# Mutating an antibody Fv against Selenoprotein W

The target is Selenoprotein W: MQLCILIIINIVAYLRLKTELEDQFDDLKFEVEATRSVTGYFEVSVNGKLVHSKKGGDGYVDSPSKLEKIVKAVEAAQ

The starting Fv, numbered sequentially along each chain: VH: EVQLQQSGAELVKPGASVKLSCTASGFTYTNFQIHWVKQRPEKGLEWIGRIILSRGHTKYDPKFQDKATITADTSSNTAYLQLSSLTSEDTAVYYCAGAYTLELDYWGQGTTLTVSS VL: DIQMTQSPASLSASVGETVTITCRASGNIDGILAWYQQKQGKSPQLLVYNANTLADGVPSRFSGSGSGTQYSLKINSLQPEDFGSYYCQHTYIYPRTFGGGTKLEIK

A model of the two together, with the target as the first chain:
């Protein structure tokens, strides 16, 4: 079982990413926390390892290359 | 730039099988998928299934599960659609389409299959 | 399975008019809906994804909207190159079903 921990404030961006990852993998578990920050977090961790960070400059997962980085992290965790 | 090249038109008899091909080039990511879409006149587009090219994982519409088999050869970046026990209902244009994410961004030119006695 | 009901099946319109095509999903698809255009004799092309986001290179006279189970594609000020067939598709769960299509003809 793969664990993905997401910190989001944009429900639309979260639902898109969730759908994209479920398209690639079975048996993912999503843990979601909303932040109260007006700066907007979108932080993606796979089994506790941060792999995508909007705070760190990655923005939303809105391109194939950003999605691929997360997909590879999930593959490595299997 | 992603490009999808499909095999040529096929004329086959009822009861036979056929294997259509789709060769992908210009993609860079391992999550790349090839989807197969059927189009009969007056019936629009029907999603058949897809394969994740690097992993060989498939999903099918249940309607096509006993008709279609999707495979891939990673050494040639080619996906295949095999159609079995052909009938006149299988006469259609078959498209392959490429996706990095959820939508079909890249399309092949289509392959016309005619099933005729 | 989620079924897509697209309407109208055909539509005649003049250059310069505004038209709207609709799709209804049999269950919630959370805005994960695409629109495709297919010109006569050509392969389909992606127009819209996520219900309302234009694909690269698509003119701003196209717009998508909707949420839940109800979605629309609007084409303002029709141009000659806009005539052809339009399909919605949900990409939310498997199978990824298409709507029945709308043939847009010049009148």
């Amino acid at each position: 079982m793969q664990l993905c921990i997401l910190i989001i404030i944009n429900i639309v961006a979260y639902l898109r990413l969730k759908t994209e990852l479920e398209d690639q993998f079975d048996d993912l578990k999503f843990e979601v926390e909303a932040t109260r920050s007006v700066t907007g977090y979108f932080e993606v961790s796979v089994n506790g390892k941060l792999v995508h960070s909007k705070k760190g400059g990655d923005g939303y997962v809105d391109s194939p290359s950003k999605l691929e980085k997360i997909v590879k992290a999930v593959e490595a965790a299997q | 730039e992603v490009q999808l090249q499909q095999s040529g038109a096929e004329l086959v008899k009822p009861g036979a099988s056929v294997k259509l091909s789709c060769t992908a080039s210009g993609f860079t990511y391992t999550n790349f998928q090839i989807h197969w879409v059927k189009q009969r006149p007056e019936k629009g587009l029907e999603w058949i299934g897809r394969i994740i090219l690097s992993r060989g994982h498939t999903k099918y519409d249940p309607k096509f599960q006993d008709k279609a088999t999707i495979t891939a050869d990673t050494s040639s970046n080619t996906a295949y659609l095999q159609l079995s026990s052909l009938t006149s209902e299988d006469t259609a244009v078959y498209y392959c389409a490429g996706a990095y994410t959820l939508e079909l961004d890249y399309w092949g030119q289509g392959t016309t299959l005619t099933v005729s006695s | 399975d989620i079924q897509m009901t697209q309407s109208p099946a055909s539509l005649s319109a003049s250059v310069g008019e505004t038209v709207t095509i609709t799709c209804r999903a049999s269950g919630n698809i959370d805005g994960i809906l695409a629109w495709y255009q297919q010109k006569q004799g050509k392969s389909p092309q992606l127009l819209v994804y996520n219900a309302n986001t234009l694909a690269d290179g698509v003119p701003s006279r196209f717009s998508g909207s909707g949420s839940g189970t109800q979605y629309s594609l609007k084409i303002n000020s029709l141009q000659p190159e806009d005539f052809g067939s339009y399909y919605c598709q949900h990409t939310y769960i498997y199978p990824r079903t298409f709507g029945g299509g709308t043939k847009l003809e010049i009148k």

All structures and binding effects here are predicted by computation, and none has been measured.

## Trial 1

VH Y29K, VH N31F, VH T101Y and VL Y92I together are strongly disfavored by the calculation. In the starting design, VH Y29 lies against target P64, S65 and E68, VH N31 makes backbone hydrogen bonds to target Q24 and E68, and VH T101 hydrogen-bonds to target R16. The mutant cannot be placed reliably, so the responsible mutation is unknown.

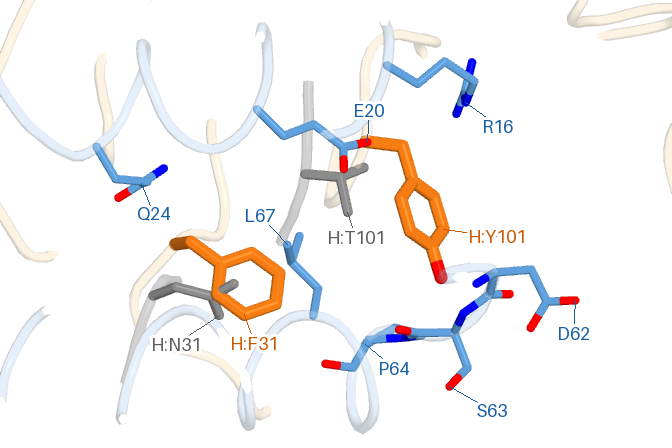
VH T101Y and VH N31F near target R16, E20, Q24 and P64, with old side chains gray, new ones orange and target residues blue. Dashes in these pictures mark polar contacts in a single prediction; the text follows the consensus of the predictions, so the two can differ.

## Trial 2

The calculation favors VH N31H with VL I32F, and this becomes the working design. In CDR-H1, the histidine keeps the backbone bond to target Q24 and loses the one to E68. It also hydrogen-bonds to the target's P64 backbone and packs against Q24, P64, L67, E68 and V71. A polar ring plausibly suits this partly greasy, partly polar patch.

In CDR-L1, the phenylalanine extends the isoleucine's contact with target T19 to L15 and R16, while VL D30 slips off L15. Either ring could be behind the gain.

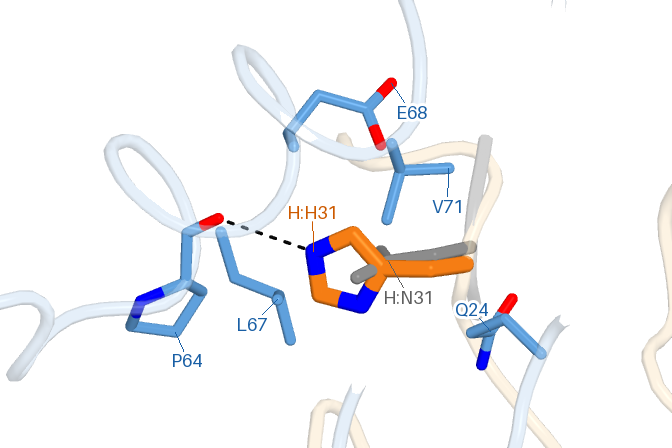
VH N31H among target Q24, P64, L67, E68 and V71.

## Trial 3

VH Y29Q, VH R50E, VH T101I and VH L102F are heavily disfavored as a set, and no dependable complex emerges. VH R50 had hydrogen-bonded to the backbone of target D23, and a glutamate may be repelled by that acidic residue. Isoleucine also lacks the hydroxyl that VH T101 can offer target R16, so there are several suspects.

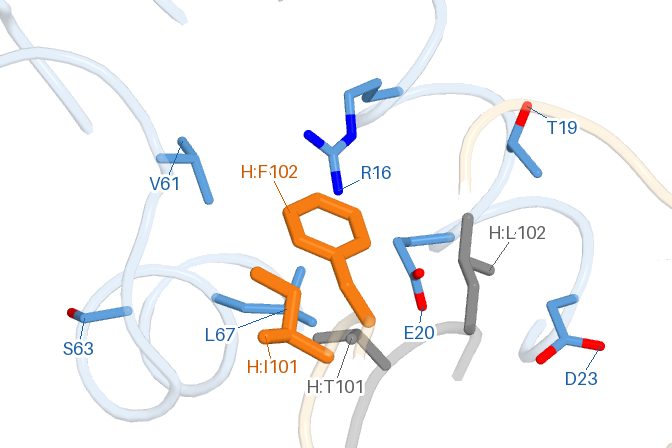
VH T101I and VH L102F beside target R16, T19, E20 and D23.

## Trial 4

Pairing VH Y29S with VH T101Y is strongly disfavored, and the binding mode is uncertain. Serine removes the ring that covered target P64, S65 and E68. Tyrosine may be too bulky for the spot in CDR-H3 where threonine fits against target R16 and E20.

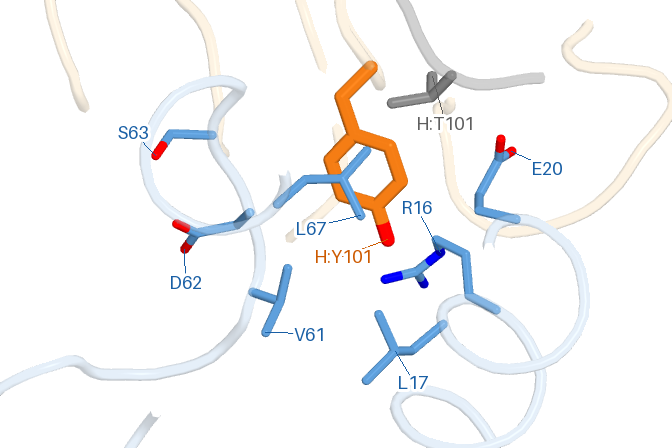
VH T101Y near target R16, L17, E20 and L67.

## Trial 5

VH Y29F with VH T101Y is also strongly disfavored, again without a trustworthy structure. Phenylalanine preserves the ring at VH 29, so suspicion shifts toward VH T101Y. That remains an inference, since the lost VH Y29 hydroxyl could matter too.

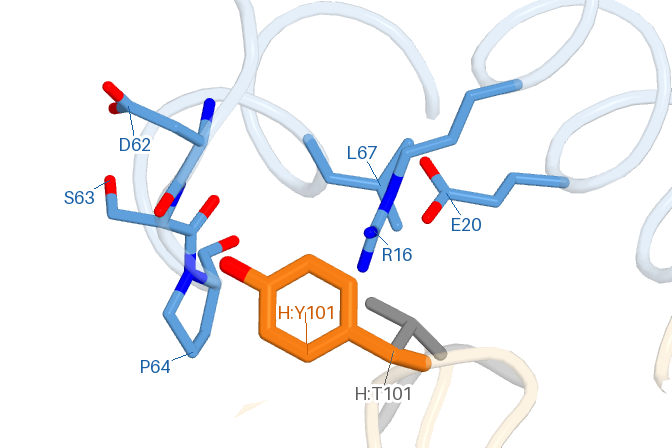
VH T101Y near target R16, E20, P64 and L67.

## Trial 6

The combination of VH L102V, VL F32L, VL Y49F and VL Y92F is disfavored by a wide margin. The two tyrosines had only grazed the target, whereas VH L102 and VL F32 together covered its helix from L15 to D23. Shrinking both may weaken that packing, though the modelled complex is too uncertain to tell.

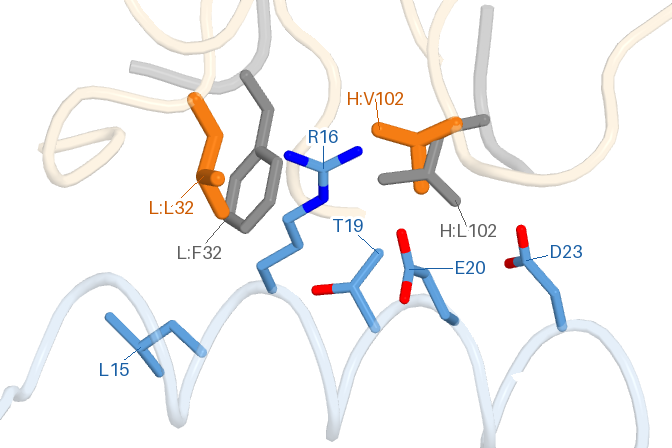
VH L102V and VL F32L along target L15, R16, T19, E20 and D23.

## Trial 7

VL D30G with VL G31D makes little difference to the calculation and is not kept. The original aspartate only brushes target L15, and neither new residue holds a lasting contact. Moving the charge along CDR-L1 apparently offers this nonpolar neighbor nothing.

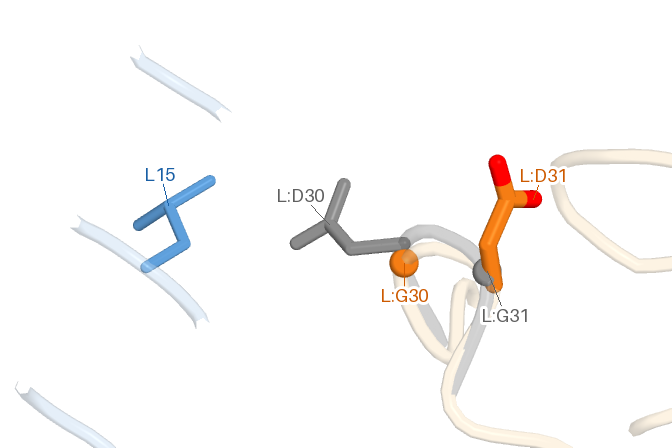
VL D30G and VL G31D near target L15.

## Trial 8

VH H57K plus VL D30I is favored, and both join the working design. In CDR-H2, histidine had scarcely reached target Q24, but the longer, positive lysine packs against it and forms a salt bridge with D26 in the adjoining target loop. The isoleucine gives target L15 a hydrophobic partner in place of a charge. Both make chemical sense, and their shares cannot be separated.

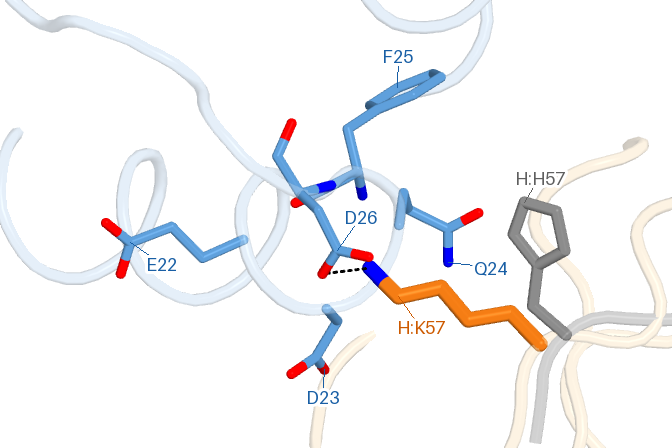
VH H57K beside target D23, Q24, F25 and D26.

## Trial 9

The calculation strongly disfavors VH I52L with VH L102A. Leucine at VH 52 still packs against target Q24. Alanine at VH 102, however, trades packing on target R16, T19 and E20 for a backbone hydrogen bond to E20.

Target R16 also loses its hydrogen bond with VH T101 and its salt bridge with VH E103, and a new bridge from VH R50 to target D23 does not compensate. VH L102 may therefore help seat the whole CDR-H3 loop.

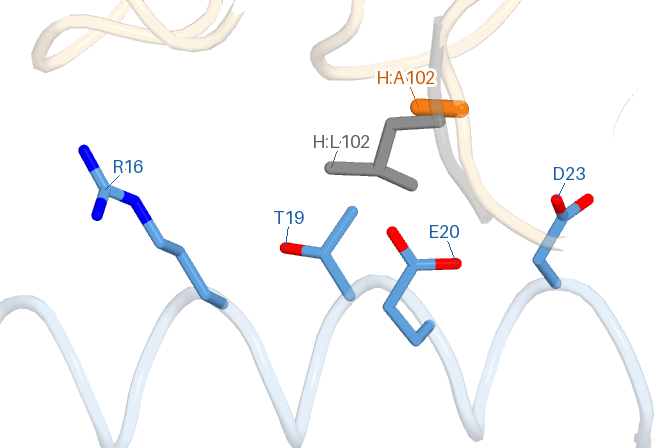
VH L102A facing target R16, T19, E20 and D23.

## Trial 10

VH I52V, VH R55L, VH L102V and VL T91K are sharply disfavored together, leaving no credible placement. Leucine cannot reproduce VH R55's side-chain hydrogen bonding to target Q24 or its salt bridge with E75. VH L102 is shortened again, and a lysine arrives near target T19, so the cause is unresolved.

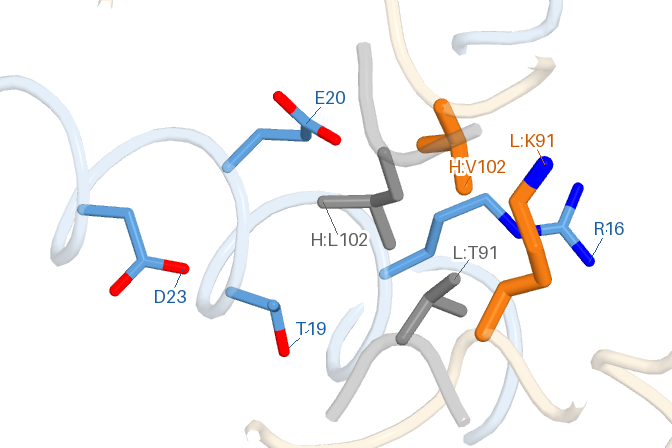
VH L102V and VL T91K near target R16, T19, E20 and D23.

## Trial 11

With VL G31P and VL Y94G, the calculation is essentially indifferent, and the working design stands. Proline picks up a nonpolar contact with target V12, while glycine gives up the tyrosine's hydrogen bond and packing with target D23. VH R50 gains a salt bridge to D23, so gains and losses may cancel.

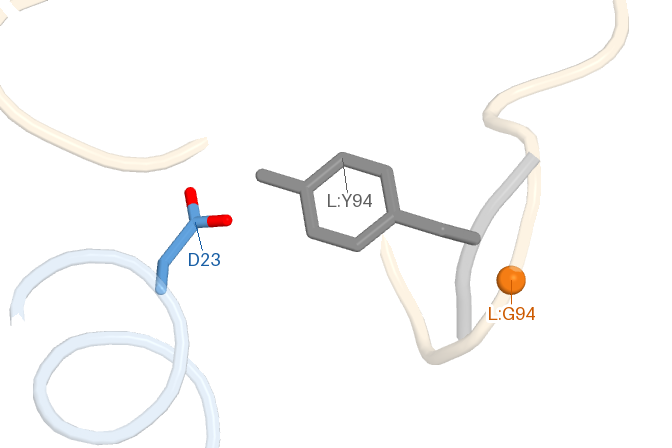
VL Y94G next to target D23.

## Trial 12

VH Y100L with VL F32Y is disfavored. Leucine retains the contact with target P64. The new tyrosine hydrogen-bonds to the target backbone at L15 and R16, but both it and VL I30 stop packing against L15. Nonpolar cover may be worth more here than added hydrogen bonds, although losing the VH Y100 ring could also be costly.

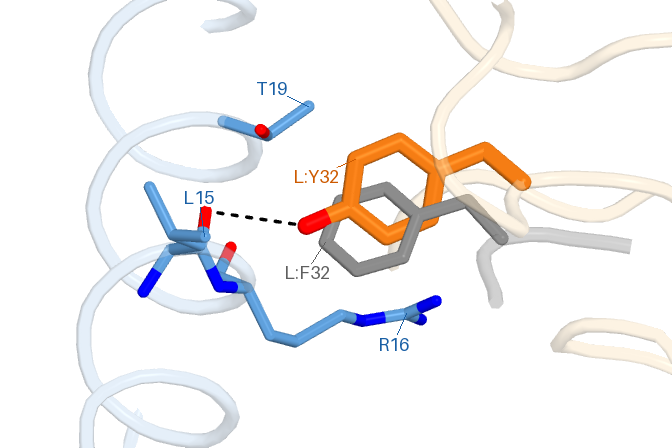
VL F32Y against target L15, R16 and T19.

## Trial 13

VH L53I and VL L33M leave the prediction about level and are not adopted here. Neither position touches the target steadily before or after, which fits a neutral exchange of hydrophobic side chains. VH H31 loses contact with target V71 at no evident cost.

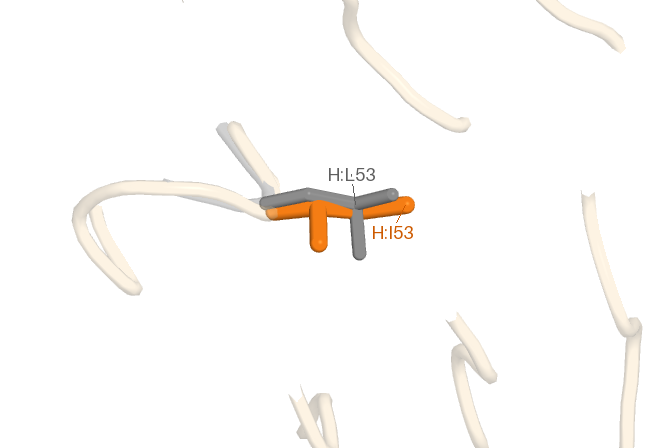
VH L53I, with no target residue close enough to show.

## Trial 14

VH R55I combined with VH Y100S is strongly disfavored. Isoleucine hardly reaches target Q24 and forfeits the arginine's hydrogen bonds there and its salt bridge with E75. Serine still touches target P64.

VH H31 shifts toward target F25 and E75, abandoning its hydrogen bonds to Q24 and P64. The damage thus seems to spread into CDR-H1, and either mutation could start it.

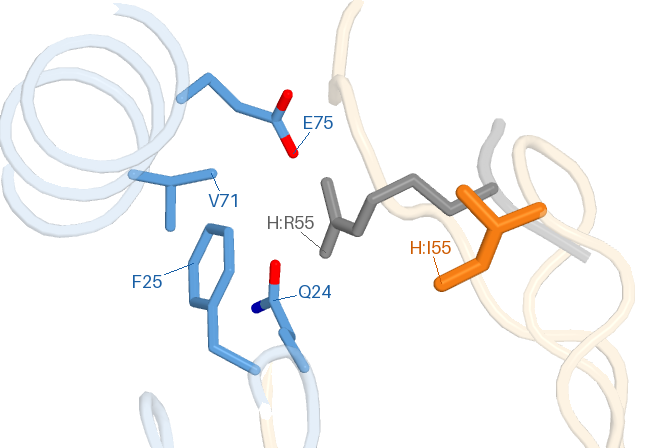
VH R55I near target Q24, F25, V71 and E75.

## Trial 15

The calculation comes out far less favorable for VH H31N with VL I93G. Asparagine keeps the backbone bond to target Q24 and the V71 contact, but loses the histidine's broad packing and its bond to P64. VL 93 has no lasting target contact either way. This points to the histidine as valuable, though glycine could also loosen CDR-L3.

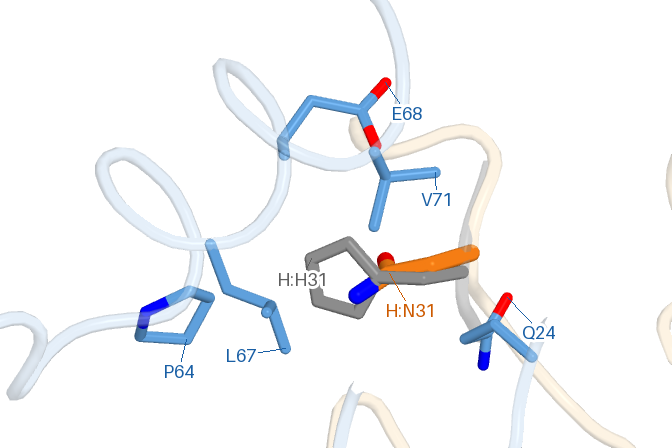
VH H31N among target Q24, P64, L67, E68 and V71.

## Trial 16

VH Q33S, VH L53I, VL G31P and VL L33M are favored together, and all enter the working design. Serine drops the glutamine's hydrogen bond to target D23, while VH K57 gains one to the D23 backbone. Proline again meets target V12, and VH I53 and VL M33 stay off the interface.

Only VH Q33S is new, as the others appeared in neutral trials. It may let CDR-H2 settle differently, but it is never tested alone and the contacts do not clearly explain the gain.

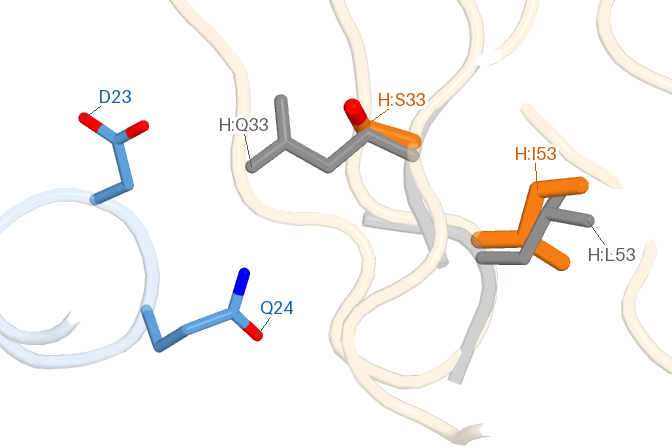
VH Q33S and VH L53I, with target D23 and Q24.

## What the predictions favor against this target

The best design comes from trial 16: VH: EVQLQQSGAELVKPGASVKLSCTASGFTYTHFSIHWVKQRPEKGLEWIGRIIISRGKTKYDPKFQDKATITADTSSNTAYLQLSSLTSEDTAVYYCAGAYTLELDYWGQGTTLTVSS VL: DIQMTQSPASLSASVGETVTITCRASGNIIPFMAWYQQKQGKSPQLLVYNANTLADGVPSRFSGSGSGTQYSLKINSLQPEDFGSYYCQHTYIYPRTFGGGTKLEIK

It carries VH N31H, Q33S, L53I and H57K, and VL D30I, G31P, I32F and L33M. It is far more favorable than the start in the calculation, with moderate confidence in the modelled interface.

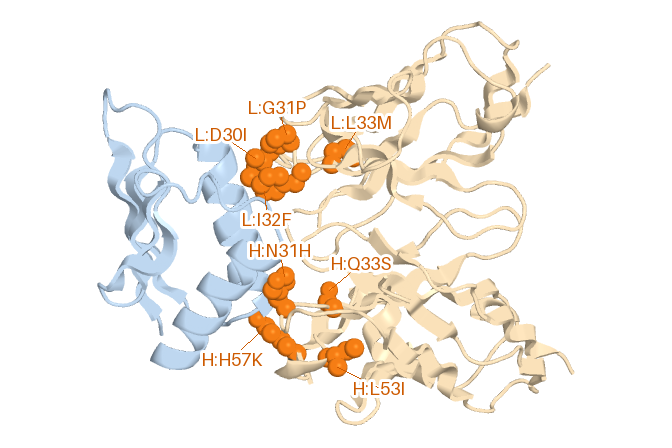
The final complex, with the target pale blue, the binder pale orange and mutated side chains as orange spheres.

Along the target helix containing V12, L15 and R16, the predictions favor nonpolar cover from VL I30, P31 and F32, with VH L102 continuing over T19 and E20. Target R16 also takes polar partners: the small VH T101, the acidic VH E103 and VL N50.

The target's acidic side suits long, basic side chains, with VL R96 at D23, VH K57 at D26 and VH R55 at E75. Around target P64 and E68, the favored arrangement is rings at VH Y29, H31 and Y100, plus hydrogen bonding from VH T30.

The predictions argue against enlarging VH T101, shrinking VH L102, removing the charge at VH 55 or replacing those rings. Each warning rests on combined mutations, so treat it as a likely cause rather than an isolated one.